The target is the ferrous iron transporter FeoA domain-containing protein from Pyrodictium occultum.

Target sequence: MVDEILRRPDPSGRYVIVVRRTSTSWEELKKLLKGYGLEVEEAGDVVILRTRSRRIAREVALQALKMGILDSG

Starting minibinder: DEELRRMKRKLDEIVDENPDLGIYLQLVLSNGILILIYVTKKNGEIKREIKKFKSYKEVEEKVEKIVEELKQ

Computed backbone of the complex, before any changes:
Amino acid sequence: MVDEILRRPDPSGRYVIVVRRTSTSWEELKKLLKGYGLEVEEAGDVVILRTRSRRIAREVALQALKMGILDSG
Amino acid sequence: DEELRRMKRKLDEIVDENPDLGIYLQLVLSNGILILIYVTKKNGEIKREIKKFKSYKEVEEKVEKIVEELKQ
């Protein structure tokens, strides 16, 4: 799951993390993500997070997995 | 959902079979709606799109068009 996200960045050089938007877990994740410089795009019930940093992508994906909101694609 | 897993494998195969194309594909099922997240690179131009579909057939057709356009 996380390994697939980290396998390669998209063509723009960004790792893509997709999370499911829930009322409480997404708000908790947002607080933890302050200062990471993530690009955030909301699309209904999912939020797409993008970063050029493999390290940040790993941390974000692991945190989202722990919180049960990670969509591994 | 078995159909979702099959389509995800198919999308992965398409990307793997076309290593020279700048293409990223991800498919999510949410409340009966299929959400295709894609990023493409052609001639240095990046396109980032999110498209919604009601059927796997429509997703497959869209992906085929994306790939065909990238090969032109």
């Amino acid at each position: 799951m996380v390994d697939e996200i980290l396998r390669r960045p998209d063509p723009s050089g960004r790792y893509v993390i997709v999370v499911r938007r829930t009322s409480t877990s997404w708000e908790e994740l947002k607080k933890l993500l302050k200062g990471y410089g993530l690009e955030v795009e909301e699309a209904g019930d999912v939020v797409i997070l993008r970063t050029r940093s493999r390290r940040i992508a790993r941390e974000v994906a692991l945190q989202a997995l722990k919180m049960g909101i990670l969509d591994s694609g | 959902d078995e159909e979702l897993r099959r389509m995800k494998r198919k999308l992965d195969e398409i990307v793997d079979e076309n290593p020279d194309l700048g293409i990223y594909l991800q498919l999510v099922l949410s409340n009966g709606i299929l959400i295709l997240i894609y990023v493409t690179k052609k001639n240095g131009e990046i396109k980032r799109e999110i498209k919604k579909f009601k059927s796997y057939k429509e997703v497959e057709e869209k992906v085929e068009k994306i790939v065909e356009e990238l090969k032109q």

Every structure and binding outcome here is a computed prediction, not a measurement.

Can K8H with V39K be regarded as good for binding? In the starting design, our first template, K8 on helix 1 rests against target G73, and V39 on strand 2 against target D10 and P11.

Result: No, predicted binding is far worse, and the template stays. The variant has no reliable bound structure to inspect. Lysine may fit poorly in valine's place, but either swap could be responsible.

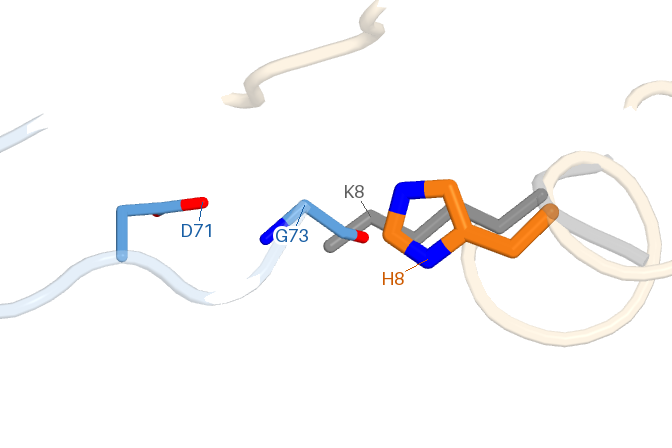
K8H overlaid on the earlier design's pose near target D71 and G73, with the old side chain gray, the new one orange and target residues blue. Here and below, any dashes link polar atoms that lie close in one sampled model; the description keeps to bonds found in a majority of the models.

Claim: the R48F variant is predicted to be a better binder than the template. Agree or disagree? Binder R48, on strand 3, forms a salt bridge with target E39, but also lies against target R50 and near target R14, both positive like itself.

Result: Agree, it is predicted to bind better and becomes the template. The new ring packs against target E41, I48 and R50. Elsewhere, binder D12 gains a salt bridge to target R8, while contacts with target D45 and V18 drop away. Relieving charge repulsion and adding nonpolar packing probably outweigh the loss of arginine's salt bridge.

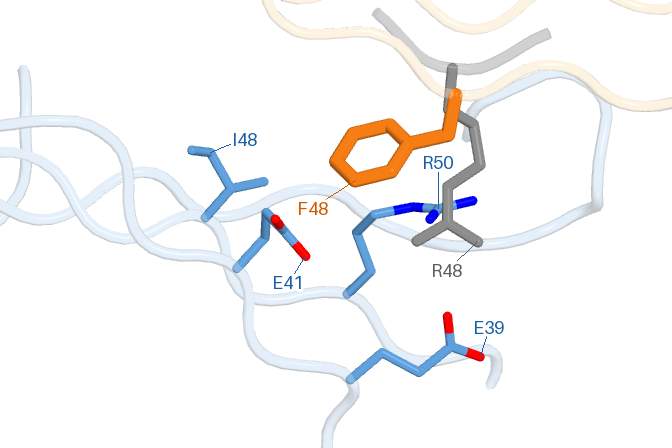
R48F with target E39, E41, I48 and R50.

Should I worry that Y24R might wreck binding? Binder Y24, on strand 1, lies against target D10 and V16.

Result: Yes, binding is predicted to worsen, so the swap is dropped. Arginine reaches both residues and adds a hydrogen bond to the backbone of target R8, but binder D12 loses its salt bridge. A flexible, charged chain may cover this patch less well than a flat ring.

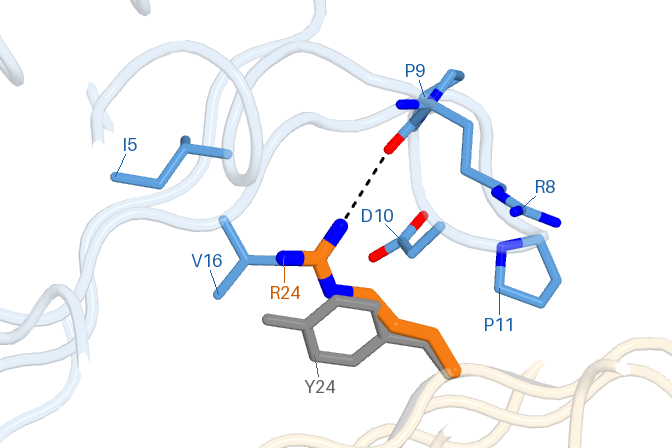
Y24R with target R8, P9, D10, P11 and V16.

Is the S30N variant worth synthesizing if my goal is tighter binding? Binder S30, on strand 1, hydrogen bonds to target D45.

Result: No, it is expected to bind worse, and serine stays. Asparagine touches target V46 instead. Binder N31 picks up a bond to target D45, but binder L29 loses its backbone hydrogen bond to target R20. The larger side chain may nudge this end of the strand out of position.

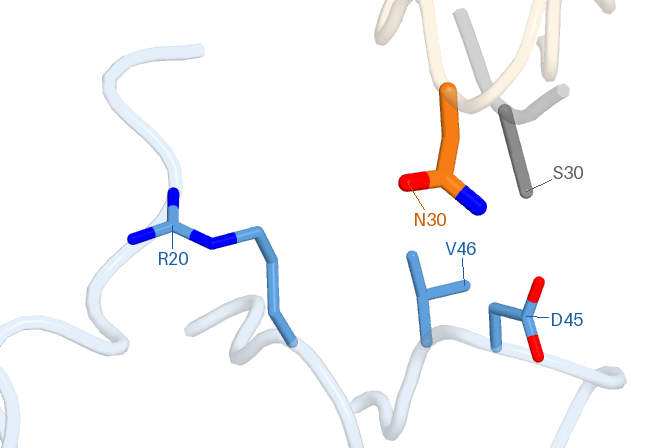
S30N with target R20, D45 and V46.

Does I37M help the binder engage its target? Binder I37, on strand 2, contacts target I48.

Result: No, modeled binding is worse, and the template is unchanged. Methionine reaches target V16 as well as I48, but binder F48 loses touch with target I48 and the binder's D12 salt bridge disappears. A compact, branched side chain may fit better among its neighbors than a long, flexible one.

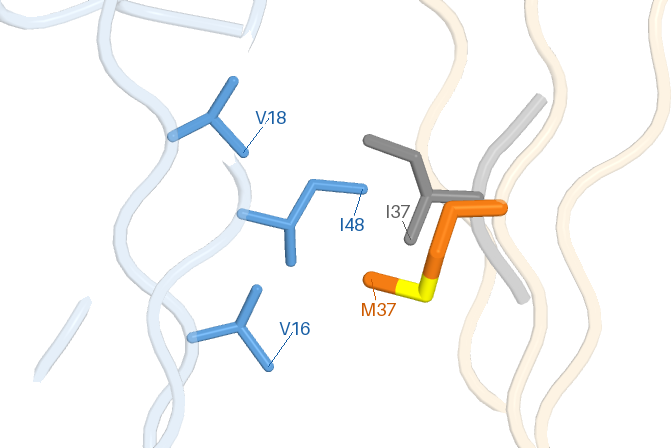
I37M with target V16, V18 and I48.

Claim: V39I improves on the template's predicted binding. Agree or disagree? The binder's valine sits against target D10 and P11.

Result: Disagree; predicted binding is about equal, so valine stays. Isoleucine keeps both contacts and reaches target R50, which binder F48 stops touching. There seems to be room for an extra carbon, though even with a few new contacts elsewhere it brings no clear benefit.

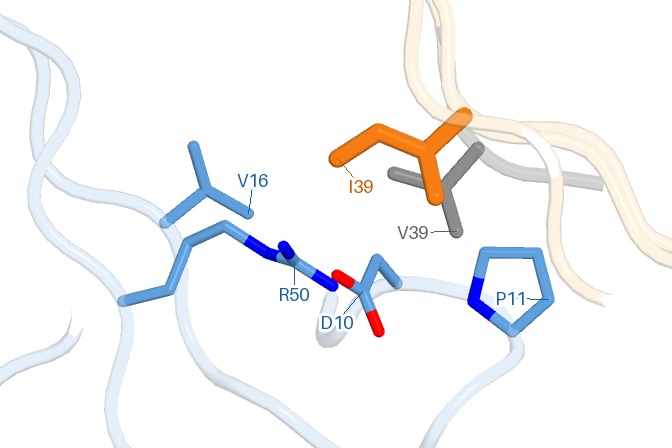
V39I with target D10, P11, V16 and R50.

I'm worried that L4F with K52F might spoil binding. Should I be? Binder L4, on helix 1, has no lasting contact with the target, and K52, on strand 3, only grazes target G44.

Result: No, the pair is predicted to enhance binding, and both swaps enter the template. Binder F52 settles against target A43 and binder I35 against target V46, while F4 still makes no consistent contact. A ring covering the small, nonpolar alanine is a plausible explanation, but neither swap is tested alone.

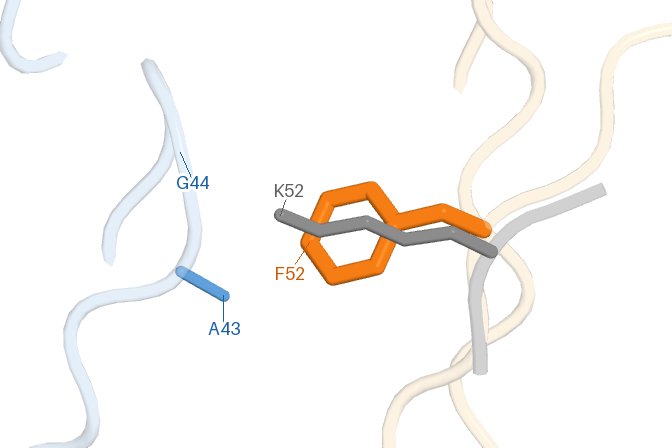
K52F with target A43 and G44.

Would S30D be worth making for a tighter grip? It replaces the binder serine that hydrogen bonds to target D45.

Result: No, computed binding is far worse, and the variant is set aside. No dependable binding arrangement emerges. Serine's hydroxyl can donate a hydrogen bond to a carboxylate, whereas a charged aspartate cannot and would probably repel target D45.

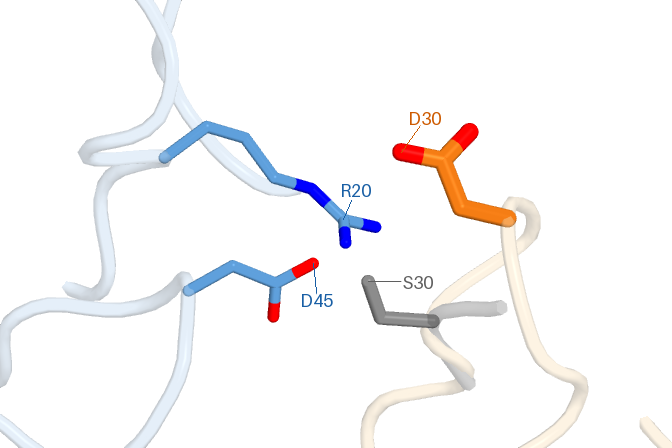
S30D overlaid on the earlier design's pose, with target R20 and D45.

Can I46V be counted as beneficial? Binder I46, on strand 3, touches P11 and S12 in a target loop.

Result: No, it is predicted to be inconsequential, and isoleucine stays. The shorter valine keeps target S12 but no longer reaches P11, suggesting that this particular contact contributes little.

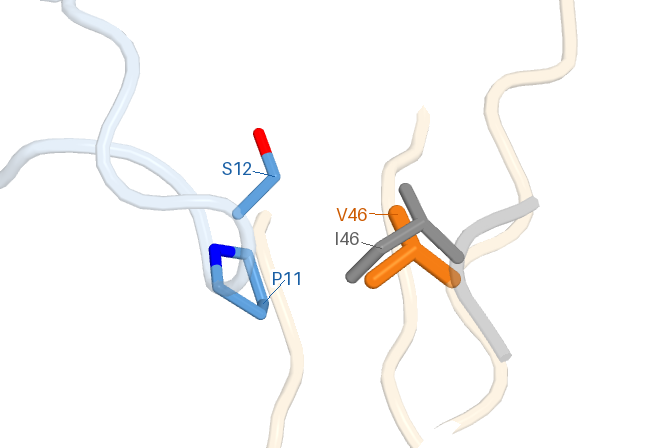
Binder swap I46V with target P11 and S12.

Claim: combining Y24I and I37H is predicted to make a better binder. Agree or disagree? In the template, Y24 covers target D10 and V16, and I37 meets target I48.

Result: Disagree; predicted binding is far worse, and neither swap is kept. The variant cannot be placed on the target with confidence. Losing the aromatic ring and putting a polar histidine against a hydrophobic patch could both hurt, and their effects cannot be separated here.

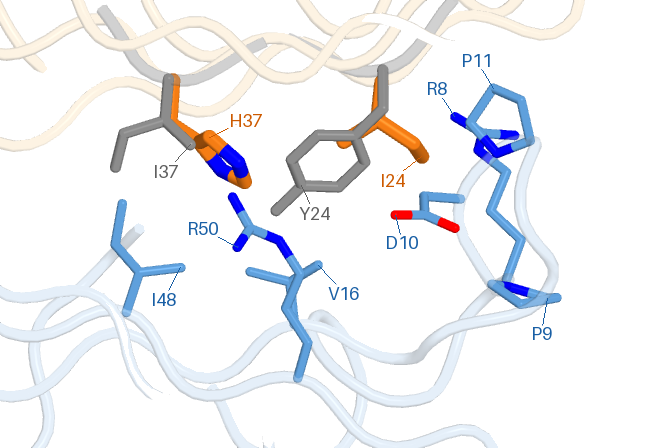
Y24I and I37H with target D10, P11, V16, I48 and R50.

Is there reason to fear for binding with Y24H and V28Y? Both sit on binder strand 1, where Y24 contacts target D10 and V16, and V28 contacts target D71.

Result: Yes, binding is predicted to fall sharply, so the template stands. The new tyrosine spreads across target V18, D71 and G73, but histidine holds only target D10, and binder D12 loses its salt bridge. Uncovering target V16 may be costly, though the bulk at position 28 could also contribute.

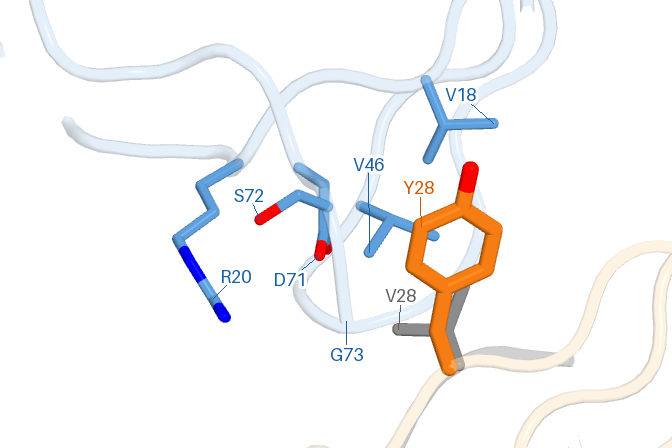
V28Y with target V18, R20, V46, D71, S72 and G73.

If I want tighter binding, should I synthesize V28R with I37L? Binder V28 leans on target D71, and binder I37 on target I48.

Result: No, this variant is expected to bind worse and is not carried forward. Arginine touches target V18, D71 and G73, forming a salt bridge with D71 and a hydrogen bond to its backbone. Leucine still meets target I48. These contacts look favorable and do not explain the decline.

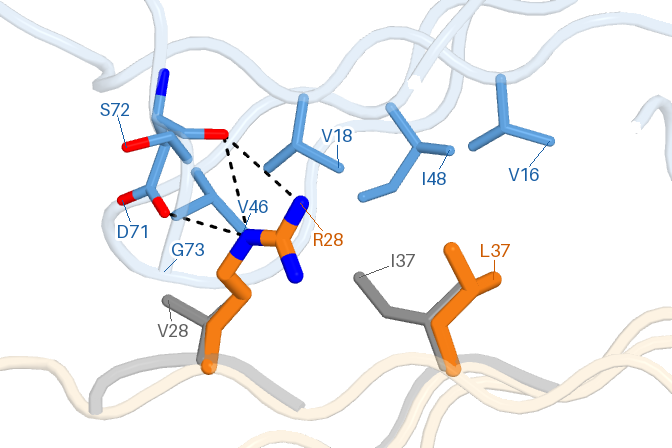
V28R and I37L with target V18, I48, D71 and G73.

Do V15A and Y24N together benefit binding? Binder V15, on helix 1, makes no persistent target contact, while Y24 lies over target D10 and V16.

Result: No, modeled binding is far worse, and both swaps are discarded. Alanine just brushes target R8, and asparagine keeps target D10 but loses V16. This echoes the histidine variant and suggests that position 24 needs a large ring, although V15A may share the blame.

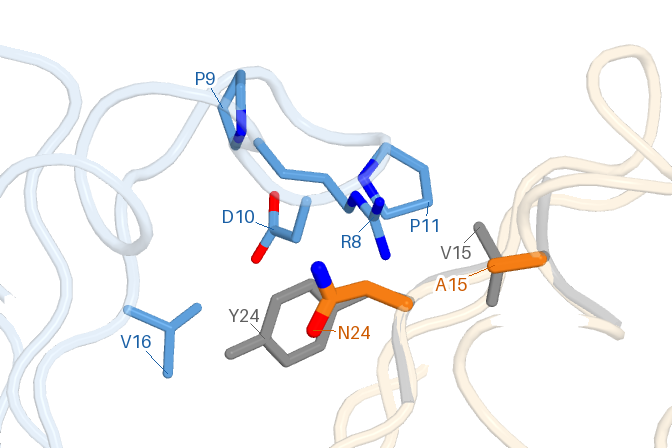
Y24N and V15A with target R8, P9, D10, P11 and V16.

Claim: Q26L plus V28Q outperforms the template in modeled binding. Agree or disagree? On binder strand 1, Q26 makes only glancing contact with target V18 and D71, while V28 rests on that same aspartate.

Result: Disagree; it is predicted to bind far worse, and the template holds. Its bound position is too uncertain for contacts to be read. Exchanging the polar and nonpolar character of these neighbors may mismatch the surface around target D71.

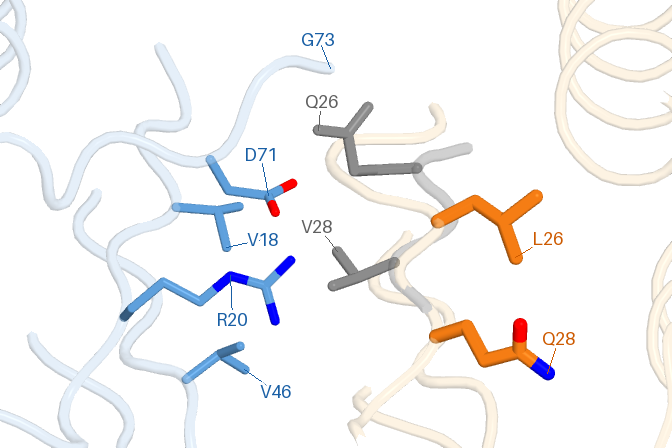
V28Q and Q26L overlaid on the earlier design's pose, with target V18, R20, V46, D71 and G73.

Should I be nervous about F48Y? It adds a hydroxyl to the binder ring that sits against target E41, I48 and R50.

Result: Yes, binding is predicted to weaken, so phenylalanine stays. Tyrosine hydrogen bonds to target E41 and still touches R50, but its packing against target E41 and I48 is gone, as is the binder's D12 salt bridge. Accommodating the hydroxyl may pull the ring away from more valuable nonpolar contact.

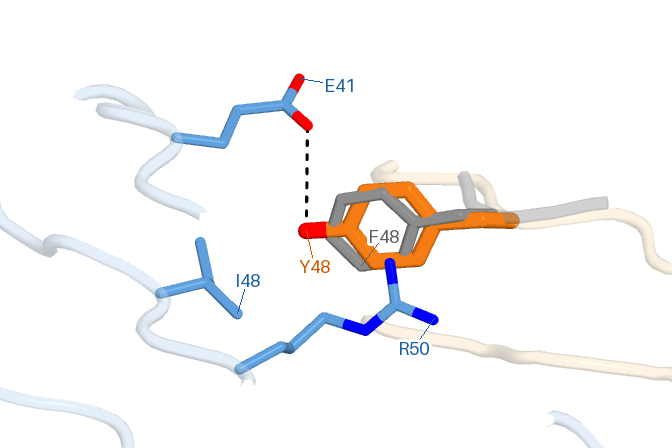
F48Y with target E41, I48 and R50.

Is Q26R worth making in pursuit of tighter binding? The binder's glutamine only skims target V18 and D71.

Result: Yes, likely so: predicted binding improves, and this variant becomes the template. Arginine packs against target V18 and G73, forms a salt bridge with target D71 and hydrogen bonds to its backbone. Its length and positive charge probably suit this acidic spot. Arginine at binder position 28 makes similar contacts in a variant that fares worse, so placement may matter, though I37L clouds that comparison.

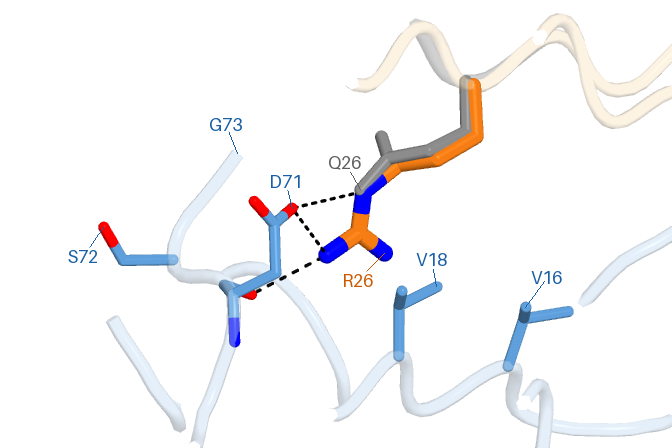
Q26R with target V16, V18, D71, S72 and G73.

Can D16Q be considered a gain for binding? In the current template, D16 on helix 1 forms a salt bridge with target R8.

Result: No, computed binding is about the same, and aspartate stays. Glutamine makes no stable contact with the target, which suggests that the bridge adds little. That is common for charge pairs that must compete with water.

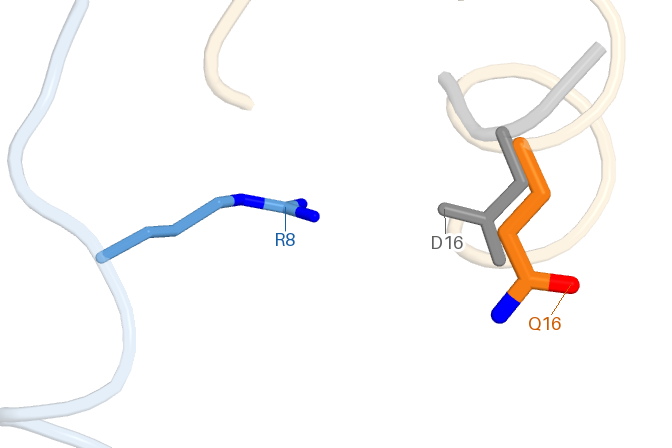
D16Q with target R8.

The best design overall is the Q26R variant, which also carries L4F, R48F and K52F. It is predicted to bind far better than the starting design, and its interface is modeled with confidence.

Final sequence: DEEFRRMKRKLDEIVDENPDLGIYLRLVLSNGILILIYVTKKNGEIKFEIKFFKSYKEVEEKVEKIVEELKQ

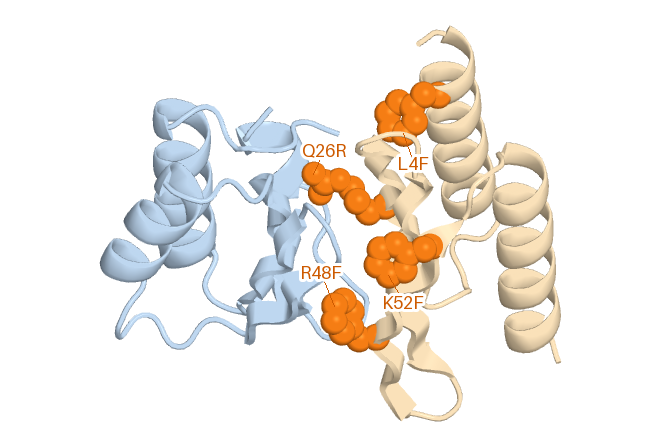
The whole final complex, with the target pale blue, the binder pale orange and side chains that differ from the start as orange spheres.

So what does this target want? The predictions favor a binder sheet that lays nonpolar side chains across the target's strands. Phenylalanine at binder position 48 suits the patch at target E41, I48 and R50 better than arginine or tyrosine does, and isoleucine at 37 is preferred to methionine. Binder I35 and I50 extend that surface, as does F52 over target A43, though its benefit is seen only alongside L4F.

Around this core, the predictions favor binder Y24 over target D10 and V16, an arginine at 26 reaching target D71, and a small hydrogen bond donor, serine, at 30 facing target D45. Valine remains the safest choice at binder position 28, although its replacements are tested only in pairs. The binder tolerates valine or isoleucine at 39 and 46, and its D16 salt bridge appears dispensable.

The modeled results argue against placing like charges together, replacing the tyrosine at 24, or enlarging the serine at 30. They also caution against trading snug packing for an extra hydrogen bond, since several variants gain such a bond and are still predicted to bind worse.